The starting design was a 94-residue minibinder that laid its first helix and first strand against a DUF4286 family protein from Duncaniella.

Target sequence: MTILNTTYYVHETVDAEFRRWVTDVYFPSALNIGGLVKPVFARISMPPQEGMSGYAVQLMAENKETAELWHDNHAADLRAKLSGLMGEKMLFFTTYMEILNP

Starting binder sequence: SKKEKRKKRFKRRVKILLRLIIKFLEDLKESIDESGIEYKGLNPEVPKEDDEGVKYVTIDLDKYEVDDDDEEIRELFKEAQQLIKEIKEKQAKQ

This is the structural model for those sequences.
């Protein structure tokens, strides 16, 4: 199993909109498309900058190739509306991690 | 100029994101042996403004060979790359 993790850092003024997008748009759409399971949405305890919040947004795929193809094919489209509203107020990076003890 | 302001904002976002990535990699390095996971890769995405709007560009930490005159950006890249190398070396010993 491979974790498709995206770490987001969002400005406080868009924090509520971001959280609604994750729960109401991103996770439902990702699960409906298929290939990903077991959504995890967590707040990161220590943000590096005042006025920003950090979040881990995770889904699990069978393997890294499945996670990468899903990300490459779907993630940008799902973020498209959000990205236009957020502009510079959202930074993120995606990490792929394999679970060694399933 | 408008173009110069956009470039300055983009560089600021790159620095912020690289510091966040460095912190993530430091924490991962400390915990990787006990984590039950294997690091497989990292893809940073930074918002960039142009005349048509805002879009995210991917920065490849493994292929960055840019002659960038911003010394801080060069140092942050080297630090992130070194951490990735150290994580991969720890995983190879297991």
């Amino acid at each position: 199993m491979t974790i498709l993790n995206t770490t987001y850092y969002v400005h406080e003024t868009v924090d509520a909109e971001f959280r609604r997008w994750v729960t109401d748009v991103y996770f439902p759409s990702a699960l409906n498309i298929g290939g990903l399971v077991k959504p995890v949405f967590a707040r990161i305890s220590m943000p590096p900058q005042e006025g920003m919040s950090g979040y881990a947004v995770q889904l699990m795929a069978e393997n890294k190739e499945t996670a990468e193809l899903w990300h490459d094919n779907h993630a940008a489209d799902l973020r498209a509306k959000l990205s236009g509203l957020m502009g510079e107020k959202m930074l993120f990076f995606t990490t792929y991690m394999e679970i060694l003890n399933p | 100029s408008k173009k110069e302001k956009r470039k300055k904002r983009f560089k600021r976002r790159v620095k912020i994101l690289l510091r966040l990535i460095i912190k993530f990699l430091e924490d991962l390095k400390e915990s990787i042996d006990e984590s039950g996971i294997e690091y497989k890769g990292l893809n940073p995405e930074v918002p960039k403004e142009d005349d048509e709007g805002v879009k995210y560009v991917t920065i490849d930490l493994d292929k960055y060979e840019v002659d960038d005159d911003d010394e801080e950006i060069r140092e942050l890249f080297k630090e992130a790359q070194q951490l990735i190398k150290e994580i991969k070396e720890k995983q190879a010993k297991q």

The binder's strand paired, backbone to backbone, with the target stretch from F92 to L100. Alongside it, the helix covered the target's Y9, P48, L91, F93 and T95 with nonpolar side chains and formed salt bridges to its E88. All structures and outcomes described here were computed, not measured.

The first round tried L20K+I21D+E38D. In the binder's helix, L20 had rested on the target's Y9 and P48, and I21 on its F93. In the strand, E38 had touched target L100 and shared a backbone hydrogen bond with target E98, despite their like charges. The variant scored far below the start, which was kept. It could not be placed reliably on the target, so its contacts were unknown. Putting two charges into a nonpolar patch was the likeliest cause.

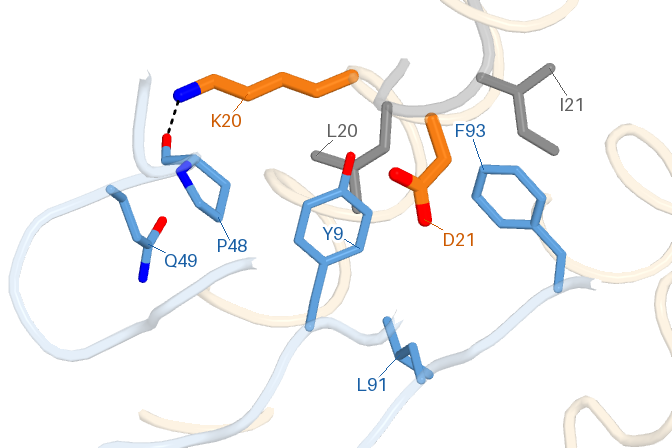
L20K+I21D near target Y9, P48, Q49, L91 and F93, with old side chains in gray, new ones in orange and target residues in blue. Dashes in these pictures mark polar contacts in a single prediction; the text follows the consensus of the predictions, so the two can differ.

Round two made the single edit N43L, at a strand position whose backbone was hydrogen-bonded to target T94. It scored above the start and became the best design so far. Leucine kept the bond and added contact with target Y96. The gain probably came from covering that aromatic ring, a task poorly suited to the polar asparagine.

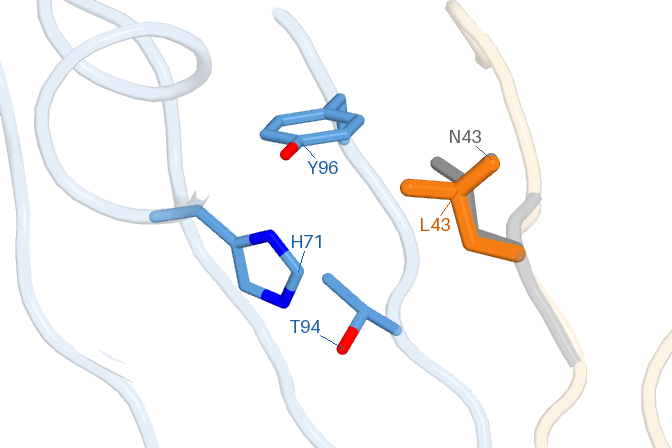
N43L with target H71, T94 and Y96.

Round three introduced L17W+L43I+V54A. The binder's L17 had only grazed target L91, F92 and F93, its L43 lay on target Y96, and its V54 now had no consistent partner. This design was expected to be a much weaker binder and was dropped. W17 met target L91 and bonded to the F92 backbone, I43 added target H71, and A54 touched target G87. However, binder E45 lost its backbone bond to F92, suggesting that the new contacts came at the expense of strand pairing.

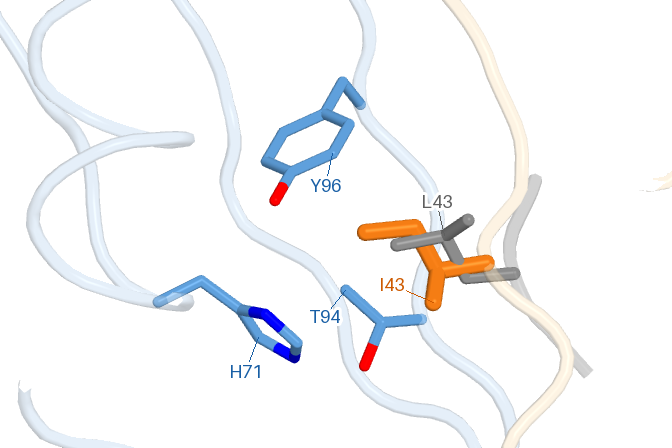
L43I with target H71, T94 and Y96.

In round four, I16F+L20V+V46W replaced the helix residues that covered target L91 (I16) and target Y9 and P48 (L20), along with a strand valine lacking any lasting contact. The result scored far below the best design so far. F16 additionally reached target Q49 and M52, but the shorter V20 gave up P48, and W46 found no partner. Binder R13 gained a bond to the target's G87 backbone, while binder P47 left L91 and the backbone bond from binder E45 to target F92 again disappeared. Redistributing bulk may have unsettled the fit.

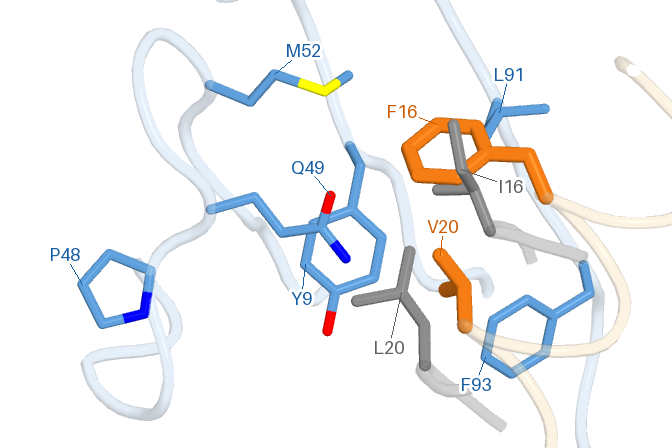
I16F+L20V among target Y9, P48, Q49, M52, L91 and F93.

Round five tested I37V+P47A+D50T. At opposite ends of the binder's strand, I37 had touched target M97 and P47 target L91, while D50 sat in a loop without a regular partner. The variant was expected to be a stronger binder, and all three edits were carried forward. V37 still met M97, A47 merely brushed target G87, and T50 stayed unengaged. These contacts did not explain the gain.

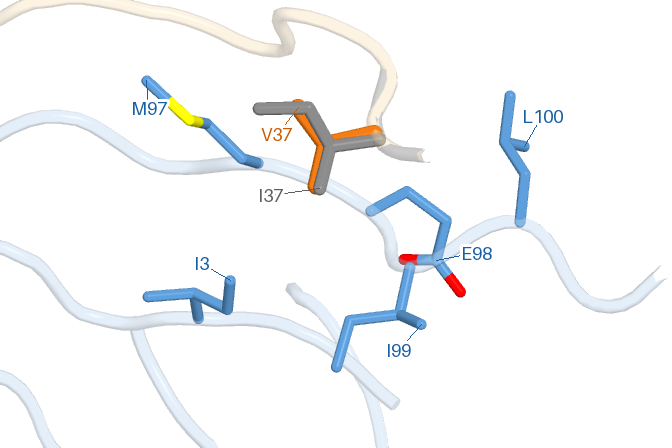
I37V beside target I3, M97, E98, I99 and L100.

Round six brought F24Y+P44M+K78L. The binder's F24 had lain across target F93 and T95, its P44 had skimmed target F92 and F93, and its K78, in the second helix, had no stable contact. This version scored above the best design so far and took its place. Y24 kept both partners, M44 remained marginal, and L78 gained no partner. Elsewhere, binder L17 settled onto target F92, L42 reached target T95 as binder Y39 left it, and E45 hydrogen-bonded to target T94. A subtle reseating may have helped, though no single edit could be credited.

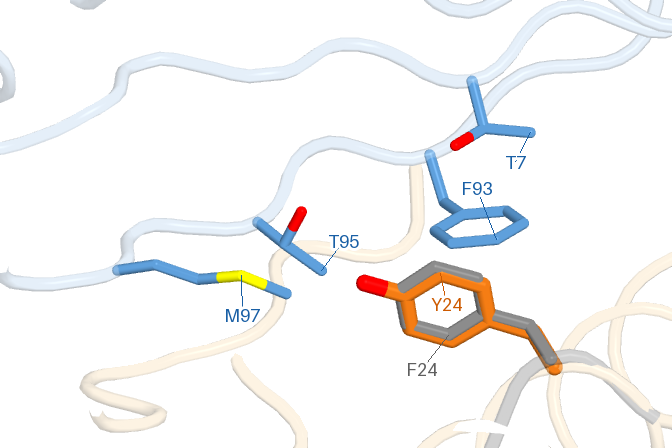
F24Y with target T7, F93, T95 and M97.

Round seven, I21P+Y24F+L42F, changed three binder residues around target F93, of which Y24 and L42 also touched target T95. It scored far below the best design so far. P21 and F24 still met F93, but F24 lost T95, F42 lost F93, and binder L17 shifted from target F92 to L91. Proline cannot donate a helical backbone hydrogen bond, so a distorted helix was a plausible cause, perhaps compounded by crowding at position 42.

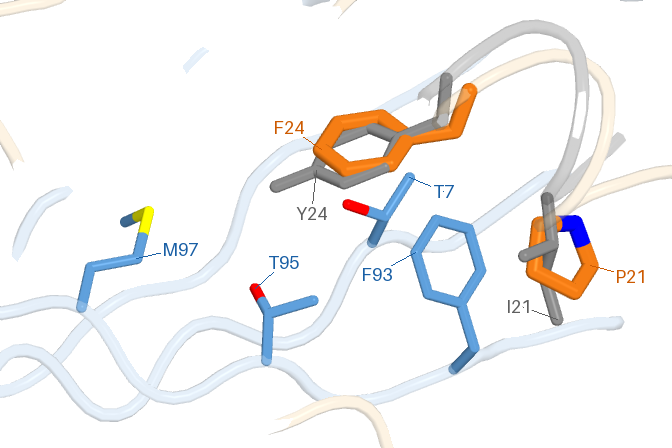
I21P+Y24F near target T7, F93, T95 and M97.

Next came L42R+L43M+Y56H. Binder L42 had contacted target F93 and T95, L43 target Y96, and Y56, on the second strand, target F92. A much weaker binder was predicted. M43 preserved the leucine's contacts, and H56 added a hydrogen bond to target S83. R42, however, lost F93, and binder Y39 replaced Y24 against T95. A charge in the nonpolar cluster around F93 seemed the most likely liability.

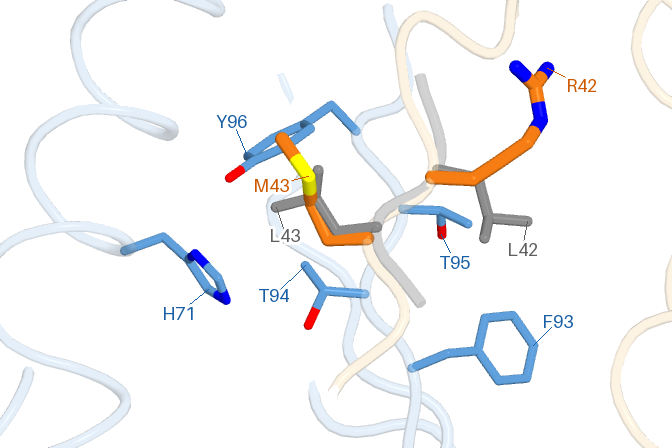
L42R+L43M with target H71, F93, T94, T95 and Y96.

Round nine tried L43R alone, replacing the leucine that lay on target Y96. It scored about level with the best design so far, so leucine stayed. Arginine retained Y96 and the backbone bond to target T94 and formed salt bridges with target E68 and D72. Binder Y24 gained a hydrogen bond to target T95, while binder E45 lost its bond to T94. Arginine's long stem probably stood in for leucine, with the salt bridges doing little more than repaying the cost of shedding water.

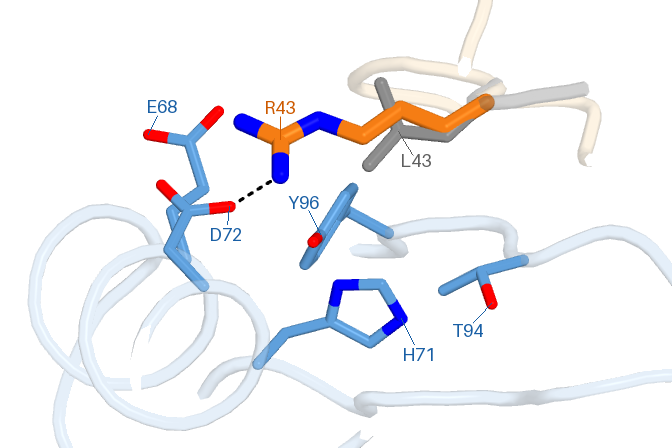
L43R with target E68, H71, D72, T94 and Y96.

Round ten combined L17Q+Y39F+L42F. The binder's L17 had leaned on target F92, its Y39 had faintly touched target Y96 and M97, and its L42 had covered target F93 and T95. The variant scored below the best design so far. Q17 traded nonpolar contact for a hydrogen bond to the F92 backbone, F39 stayed peripheral, and F42 kept both partners. Either the polar glutamine or the larger ring at position 42 could have been responsible.

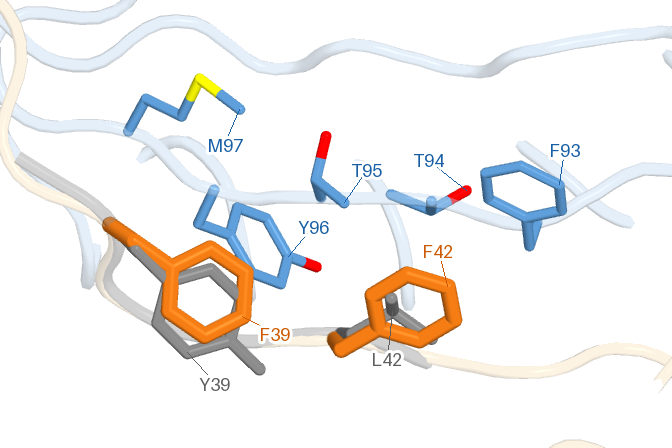
Y39F+L42F along target F93, T94, T95, Y96 and M97.

In round eleven, I16L altered a helix residue that sat against target L91. Predicted binding was essentially unchanged, and I16 was retained. Leucine made the same contact, suggesting that this spot accepted either branching pattern in a nonpolar side chain of that size.

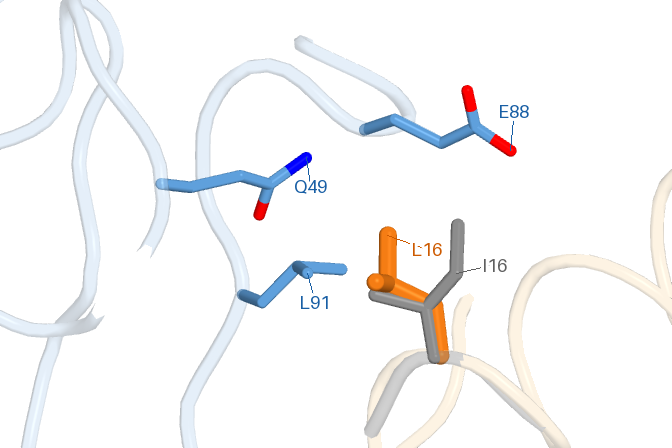
I16L near target Q49, E88 and L91.

Round twelve made another single helix edit, I21Y, where isoleucine had pressed against target F93. It scored far below the best design so far. Tyrosine still touched F93, but binder L17 moved from target F92 to L91, as it had in the round containing I21P. The ring was probably too bulky for the space and nudged the helix out of position. Keeping a partner evidently did not guarantee keeping the fit.

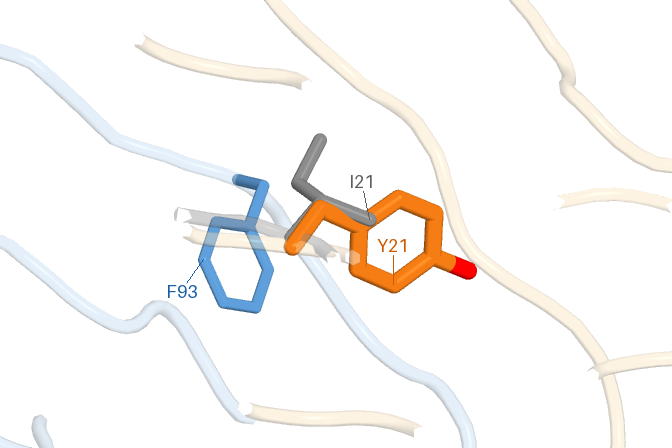
I21Y beside target F93.

Round thirteen applied R13L+Y24F+K93Q. By now binder R13 only skirted target G87 and E88, Y24 covered target F93 and T95, and K93, near the binder's end, had no persistent contact. The variant scored on a par with the best design so far and was not adopted. L13 rested on E88, F24 held both partners, and Q93 stayed free, while binder E45 lost its bond to target T94. Unless the edits offset one another, the ring at position 24 mattered more than its hydroxyl.

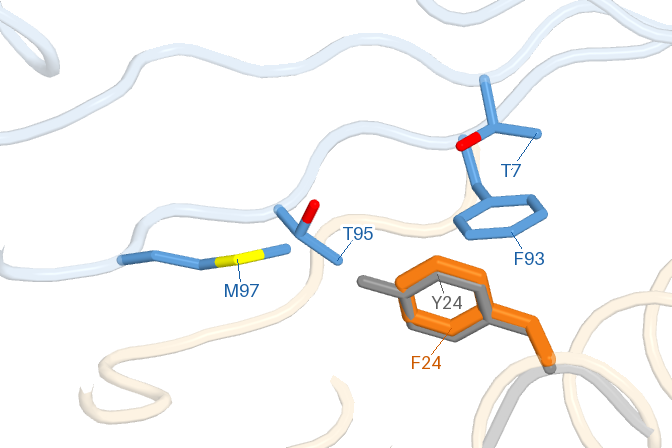
Y24F with target T7, F93, T95 and M97.

Round fourteen tested L28Y+K40W+E45Y. Binder L28 had touched target M97. K40 had lain against target K64 and Y96 and formed a salt bridge with target E98, while E45 had contacted the target's F92, hydrogen-bonded to its H71 and T94, and paired with its R79. The design was expected to be a weaker binder. Y28 lost M97, W40 spread onto target T2, E68 and M97, and Y45 lay against target H71, F92, F93 and T94. Both salt bridges were gone, and broader aromatic contact apparently could not make up for the losses.

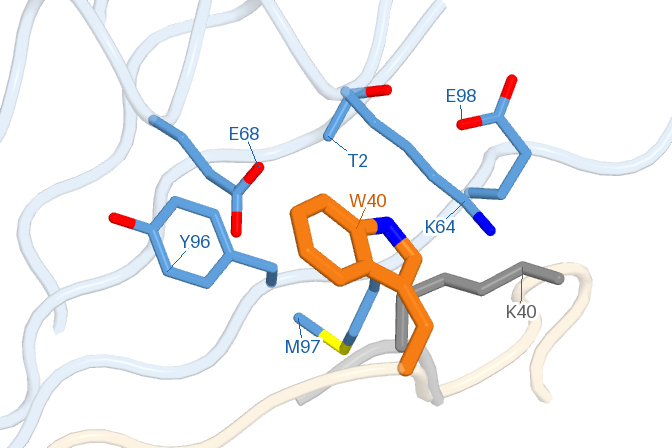
K40W among target T2, K64, E68, Y96, M97 and E98.

Round fifteen examined L42H, at the strand leucine spanning target F93 and T95. It scored below the best design so far. Histidine stayed on F93 and hydrogen-bonded to T95, and binder Y39 regained T95, but binder L17 lost target F92. The site seemed to prefer leucine's nonpolar shape to a polar ring, even one that found a hydrogen bond.

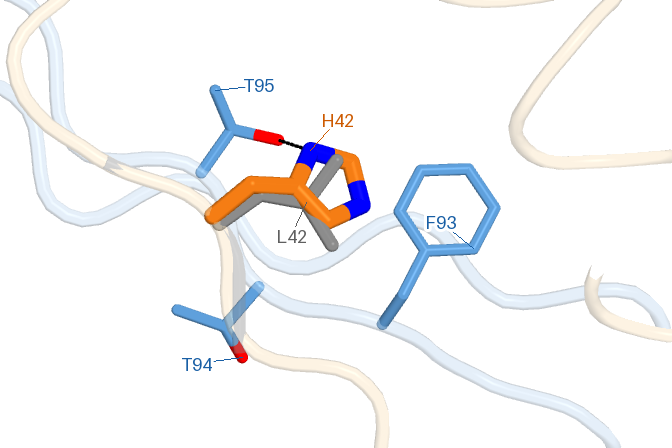
L42H with target F93, T94 and T95.

Round sixteen tried I21K+K40E+Y56M. Binder I21 and Y56 had rested on target F93 and F92, respectively, and K40 had paired with target E98. The variant scored far below the best design so far, and no trustworthy arrangement of the complex emerged. Lysine probably brought charge into the nonpolar patch, while glutamate would have turned attraction to E98 into repulsion, though the effects could not be separated.

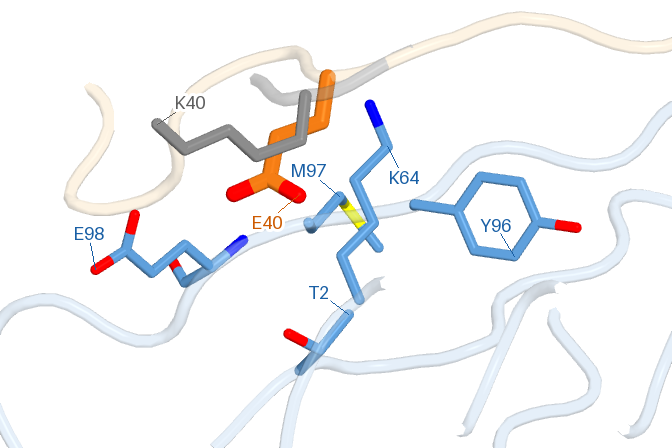
K40E near target T2, K64, Y96, M97 and E98.

The best design overall was the one from round six, carrying F24Y+I37V+N43L+P44M+P47A+D50T+K78L. It scored far above the start, and its interface was predicted with confidence.

Final binder sequence: SKKEKRKKRFKRRVKILLRLIIKYLEDLKESIDESGVEYKGLLMEVAKETDEGVKYVTIDLDKYEVDDDDEEIRELFLEAQQLIKEIKEKQAKQ

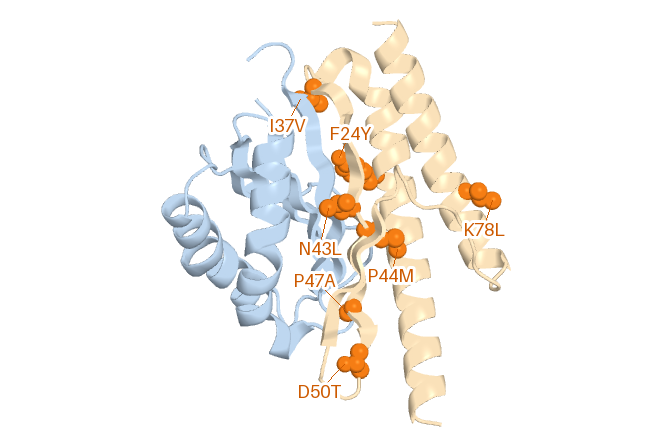
The whole final complex, with the target in pale blue, the binder in pale orange and side chains that differ from the start as orange spheres.

Against this target, the predictions favored backbone pairing through binder positions 36, 38, 40, 41 and 43, backed by a closely fitted nonpolar face. Around target F93, they favored isoleucine at binder position 21, leucine at 42, and tyrosine or probably phenylalanine at 24. Medium-sized aliphatic side chains at 16, 17 and 20 covered target L91, F92, Y9 and P48, those at 28 and 37 covered target M97, and binder Y56 also lay on F92. Position 43 did well with a side chain reaching target Y96, whether leucine or arginine. The favored design also kept complementary charges, with binder R12, K40 and E45 opposite target E88, E98 and R79.

The predictions argued against tyrosine at 21 and histidine at 42, each tested alone. Less directly, through combined edits, they disfavored charges at 20, 21 or 42, proline in the helix, large rings at 16, 17 or 42, and loss of the salt bridges at 40 and 45. Extra contacts seldom improved predicted binding when they disturbed the existing fit.